Tuning a nanobody against a nuclear transport factor 2 family protein

Our target is a nuclear transport factor 2 family protein from a Deltaproteobacteria bacterium: MSDTSGALAADREFFKALTDGNGDALNRLLADDFILIDVMRGMEVAKTALVELVGSGQLKFESITPADVHERRYGPTAIVSGRTTMRMRFEQTSVTVQSRYVHIYIEDHGSWRMVSAQGTQIAEG

Our starting binder is a nanobody of 122 residues: QVQLVESGGGSVQPGGSLRLSCVVSGYSPLLQSMGWFRQVPGKGLEWVSGIDLIDGSTYYADSVKGRFTISQDNAKNTVYLQMNSLKPEDTAMYYCAASSDRRITRPTADYWGKGTQVTVSS

Structure prediction before any mutation:
Amino acid sequence: MSDTSGALAADREFFKALTDGNGDALNRLLADDFILIDVMRGMEVAKTALVELVGSGQLKFESITPADVHERRYGPTAIVSGRTTMRMRFEQTSVTVQSRYVHIYIEDHGSWRMVSAQGTQIAEG
Amino acid sequence: QVQLVESGGGSVQPGGSLRLSCVVSGYSPLLQSMGWFRQVPGKGLEWVSGIDLIDGSTYYADSVKGRFTISQDNAKNTVYLQMNSLKPEDTAMYYCAASSDRRITRPTADYWGKGTQVTVSS
């Protein structure tokens, strides 16, 4: 059950766009009114801010390893949940973060766009 | 680029007060805590106080509890250390530090200021 079409594929593309620093891919994957609740300090991050931070290379996702990923579907809405281990870098700071996450997707003409994301930092081992 | 600049040090008599400021320039989405350390000549670096930037919790070394208060003013990007009832043993170089860890109690922070001298003498 590692792959299903739709939102799970979009979720893999989202993580790839983050690790590739691909702002254009993020633009296509995210709804215009997308909001992220960030894992580090719980702040709201709009689509344009995330795309700029990632696309400019200011915030680098050196690796993202998802695990225990599953989808729940409610008509045109899909909720993807899982765990990640992420290594992020900004200037001289690097962190490894473990999180539980939820990504919410809406189907639009056969494509799935992310409308909300939230990560909750879980205790470090 | 994130930089930390301390100010507010100086000389006071025992029982006096000083307020240290640490102005943060630049922005990092990865920082989660800030704090103060001090170094007395002939001794190692000593943790003084920390603040969790996520929930605002404050933490103090036993030697300063009840006398020192750490606080932040996000509008000014500044962390303060209010030092009351100062003693000669508080004489030290005080450093502001910022860390990607939730708790800043070890001298392994990601960013450090250059320090400000506090001297408490009769």

The site centres on the target's stretch from M88 to V95, where a loop carrying E91 and Q92 joins two strands, with M40, R41, L59 and Q121 alongside. The nanobody's first binding loop, CDR1, covers the hydrophobic part around the target's F90, while its third, CDR3, meets the polar loop. Numbering runs sequentially along each chain and follows no antibody scheme.

All the structures and effects here come from a prediction model, and real binding may differ. In each round, a script mutates the best design so far, which we call the current lead.

1. The predicted outcome of L30I is a loss of binding to the target. In the starting design, L30 of CDR1 nestles among the target's M40, M88, R89, F90, T93 and V95. With isoleucine there, the model cannot place the binder reliably. The two side chains are the same size and both hydrophobic, but isoleucine branches next to the backbone, so this pocket probably cares about shape. We keep the leucine.

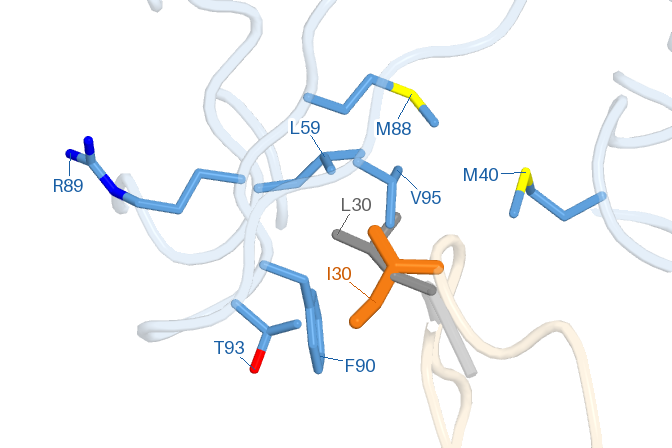
L30I, with the old side chain in gray, the new one in orange, and the target's M40, L59, M88, R89, F90, T93 and V95 in blue. Only one of the repeated predictions is pictured each time, with dashes for its possible hydrogen bonds; the text counts only contacts that most of the models share.

2. Introduce D110T and what you get is a decline in predicted binding. D110, in CDR3, makes a backbone hydrogen bond with the target's Q92 and rests against T93, whereas the threonine variant has no dependable bound arrangement. You might expect a backbone bond to survive a change of side chain, but threonine removes a charge and adds a branch near the main chain, and either could unsettle the loop. The aspartate stays.

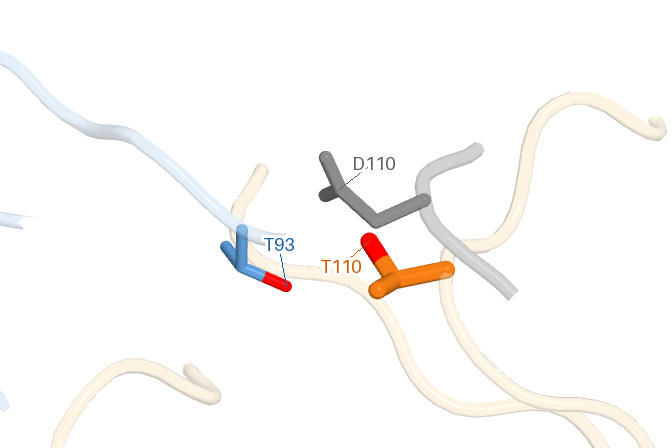
D110T beside the target's T93.

3. Modelled binding to the target under Y27W is preserved. Y27 of CDR1 only grazes the target's R41 and F90, and tryptophan does the same while also brushing the target's L53. The larger ring apparently buries too little extra surface to matter, and the starting design remains the current lead.

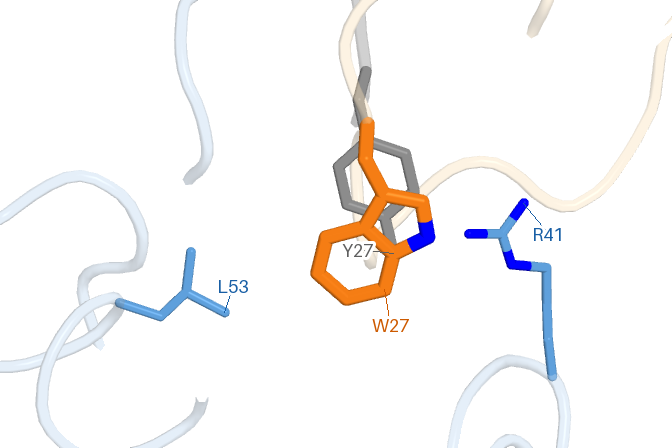
Y27W with the target's R41 and L53.

4. For Y111F, the model reports severely impaired binding. Y111 of CDR3 hydrogen bonds to the target's E91 and lies against Q92, and with phenylalanine no convincing complex emerges. All we have removed is a hydroxyl group, a good donor to a carboxylate, which suggests that the bond to E91 is an anchor. We keep the tyrosine.

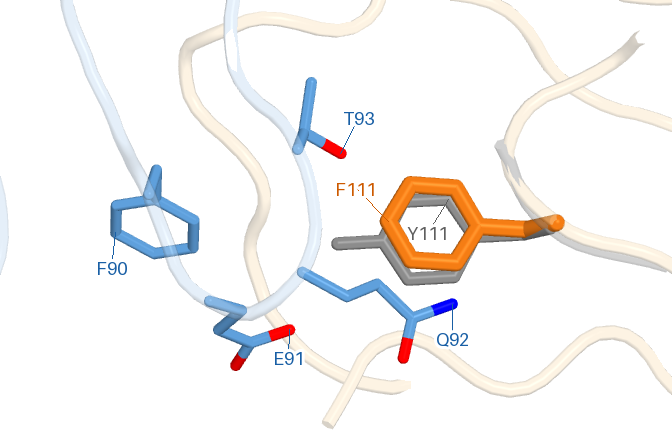
Y111F, laid onto the earlier design's pose, with the target's F90, E91, Q92 and T93.

5. The computed outcome of S100G is a gain in binding to the target. S100 of CDR3 skims the target's T93, S94 and V95, and glycine stays in faint contact with T93 and V95. Elsewhere, the binder's L30 now reaches the target's L59, while its S28 loses a backbone hydrogen bond to the target's R41. Glycine is small and flexible, so it may let the binder settle a little differently against the strand. This design becomes the current lead.

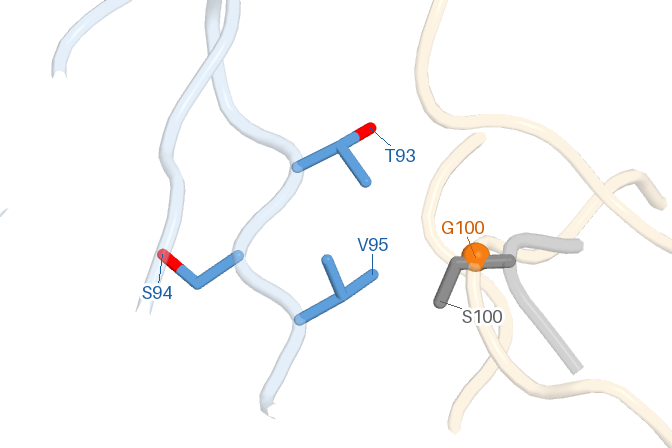
S100G next to the target's T93, S94 and V95.

6. Introduce Y111Q and you get a steep decline in expected binding. In the current lead, the binder's Y111 still hydrogen bonds to the target's E91, but the glutamine variant cannot be positioned with any certainty. Glutamine can donate hydrogen bonds too, yet it is shorter and floppier. Taken with round 4, this suggests that the position needs both the hydroxyl and the rigid ring that presents it. Y111 stays.

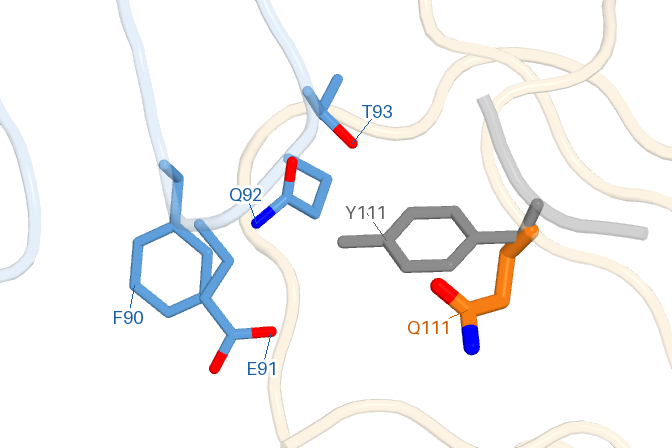
Y111Q with the target's F90, E91, Q92 and T93.

7. Predicted binding under Y27E is essentially unchanged. Tyrosine and glutamate alike make only glancing contact with the target's F90, so this CDR1 position seems exposed enough to accept a charge. The binder's S28 regains its backbone hydrogen bond to the target's R41, with no evident net benefit. We do not carry the mutation forward.

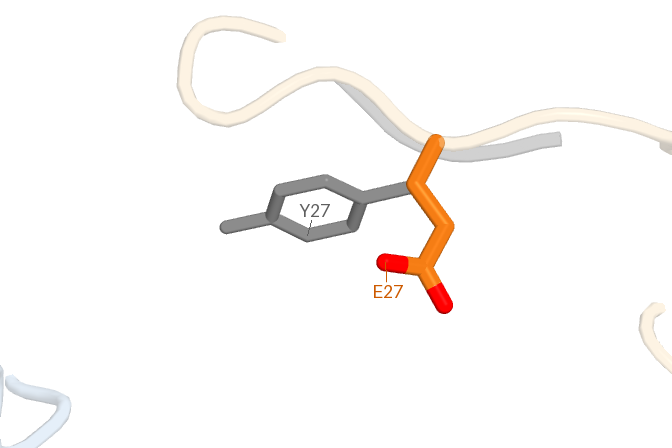
Y27E, with no target residue near enough to be drawn.

8. Model output for G100F: greatly impaired binding to the target. The binder's G100 sits just within reach of the target's T93 and V95, and with phenylalanine we have no trustworthy complex to inspect. A plausible reading is that the gap between CDR3 and that strand cannot hold an aromatic ring. The glycine remains.

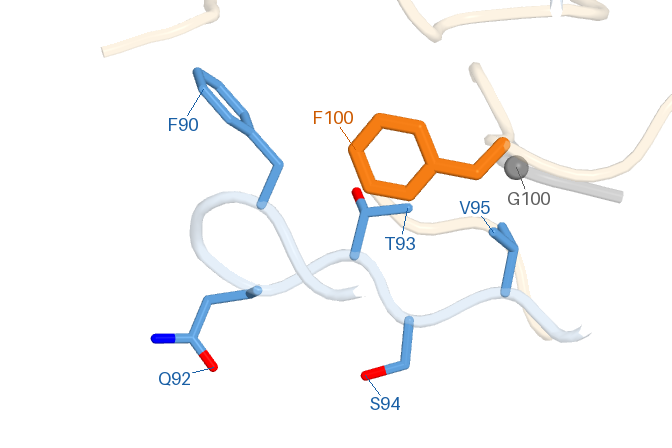
G100F, superimposed on the earlier design's pose, with the target's F90, Q92, T93, S94 and V95.

9. The modelled outcome of G100L is a large loss of binding. Again, glycine's light contact with the target's T93 and V95 gives way to an uncertain placement. Leucine might look like a natural partner for a valine, but glycine outperforms serine here and both large side chains fare badly. The likely need is for room or backbone freedom, and the current lead keeps G100.

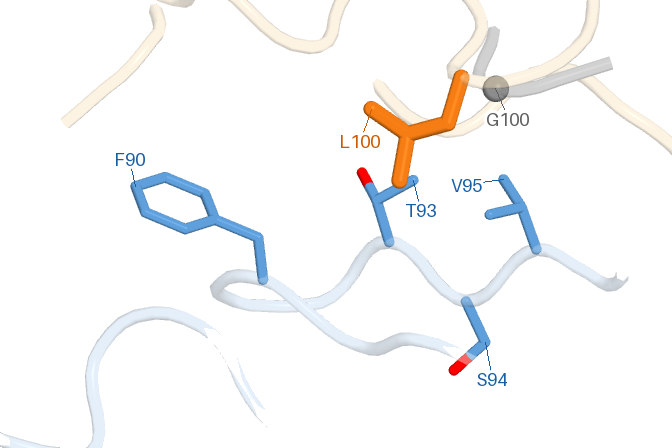
G100L, laid onto the earlier design's pose, with the target's F90, T93, S94 and V95.

10. Introduce S28R and what you get is weaker computed binding. S28 of CDR1 leans on the target's F90. Arginine gives that up and makes a backbone hydrogen bond to the target's R41, but it also brings its own positive charge close to that residue. Repulsion and lost packing probably outweigh both this bond and a new one from the binder's R102 to the target's Q121. We set the mutation aside.

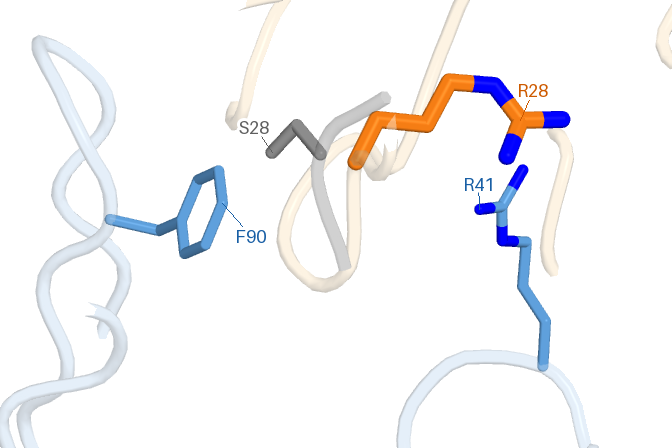
S28R with the target's R41 and F90.

11. Binding to the target under L31I is predicted to be preserved. Either side chain at this CDR1 position makes only marginal contact with the target's R41 and T93. Compare round 1, where the same swap one residue earlier is costly: branching seems to matter in a pocket and much less at the rim. The current lead is unchanged.

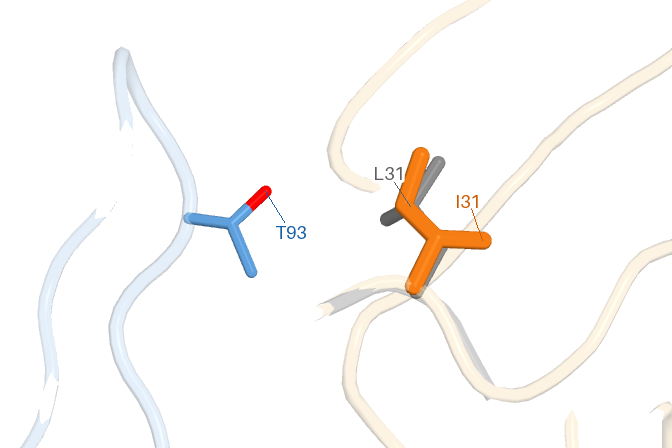
L31I near the target's T93.

12. For S28N, the model gives improved binding to the target. Asparagine keeps serine's packing against the target's F90 and adds a hydrogen bond to T93 and a backbone hydrogen bond to R41. Meanwhile the binder's Y27 settles onto the target's F90, and its Q1 loses a backbone bond to the target's E91. Arginine also makes the R41 bond, so the advantage more likely lies in a neutral amide that reaches T93 without sacrificing F90. S28N joins S100G in the current lead.

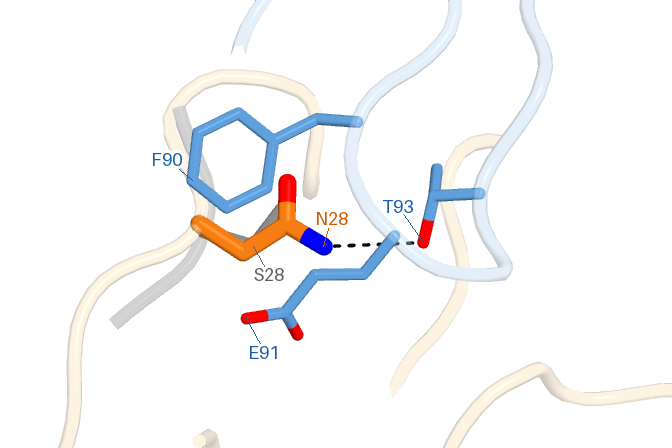
S28N with the target's F90, E91 and T93.

13. The expected outcome of P29R is a heavy loss of binding. P29 of CDR1 sits against the target's F90. Arginine keeps that contact and even adds the target's L53, though the binder's Y27 no longer packs against F90. These contacts hardly explain so large a drop. Proline restricts the backbone, so perhaps it holds the loop in shape for its neighbours N28 and L30. We keep it.

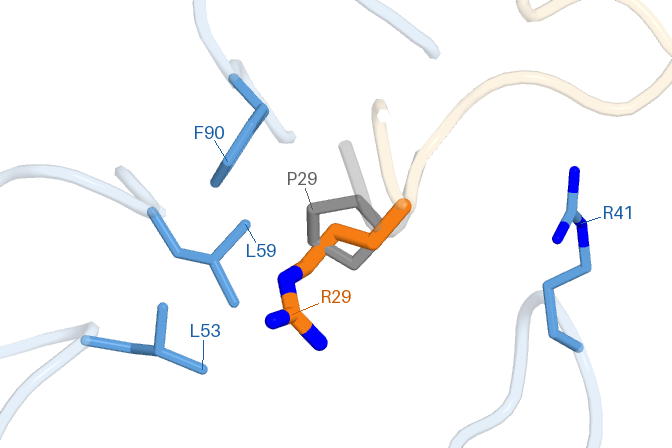
P29R with the target's R41, L53, L59 and F90.

14. Introduce I54G and you get an improvement in predicted binding. I54, in CDR2, presses on the target's R41, whereas glycine scarcely reaches it, and the binder's R102 gains packing against the target's Q121. Giving up a contact can evidently help: isoleucine may crowd the long, charged R41, or glycine may relax the loop. The current lead now includes I54G.

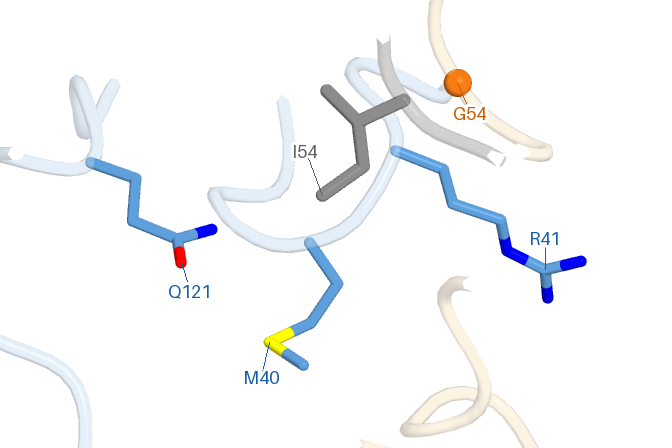
I54G with the target's M40, R41 and Q121.

15. Computed binding under Y27A holds about level. In the current lead, the binder's Y27 lies against the target's L53 and F90, while alanine merely brushes F90. The binder's R102 also loses its packing on the target's Q121. Neither interaction therefore seems essential, which cautions us against crediting them for the gains in rounds 12 and 14. The tyrosine stays.

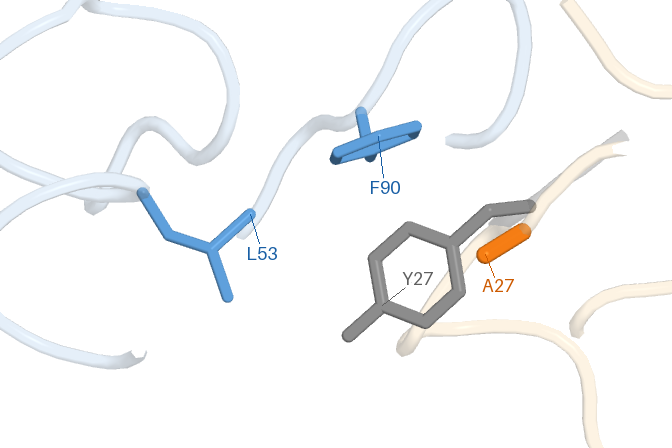
Y27A with the target's L53 and F90.

The best design overall is S28N/I54G/S100G: QVQLVESGGGSVQPGGSLRLSCVVSGYNPLLQSMGWFRQVPGKGLEWVSGIDLGDGSTYYADSVKGRFTISQDNAKNTVYLQMNSLKPEDTAMYYCAASGDRRITRPTADYWGKGTQVTVSS

It is predicted to bind far better than the starting design, with moderate confidence in the modelled interface. In this complex, the target's R41 makes its backbone hydrogen bond with the binder's L31 instead of N28, and it also lies against the binder's L53. The binder's Q1 again has a backbone bond to the target's E91.

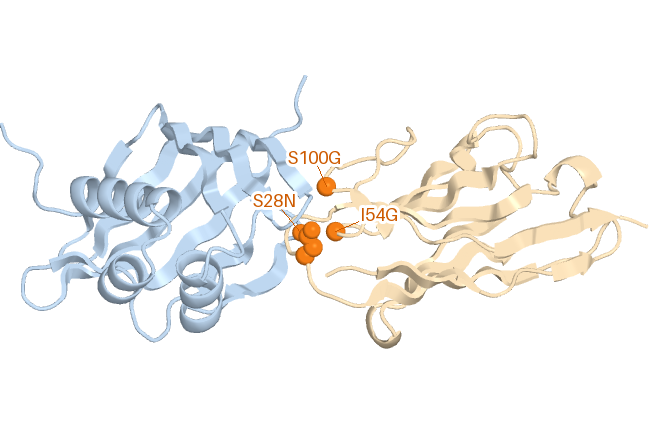
The whole final complex, with the target in pale blue, the binder in pale orange, and the changes S28N/I54G/S100G as orange spheres.

So what does this target want? The predictions favor a leucine at binder position 30, filling the largely hydrophobic pocket around the target's M40, L59, M88, F90 and V95. Beside it they favor proline at 29 and a neutral asparagine at 28, which touches the target's F90 and bonds to T93. At the polar loop, they favor the binder's Y111, with its hydroxyl on the target's E91, and its D110 against the target's Q92 and T93. The binder's Q32 also contacts the target's M40 and Q121, though no round tests it.

Glycine is the preferred residue among those tried at binder positions 54 and 100, while 27 tolerates large, small and acidic side chains and 31 accepts isoleucine. On the binder, the predictions argue against bulk at 100, arginine at 28 or 29, isoleucine at 30, threonine at 110, and giving up either the ring or the hydroxyl at 111.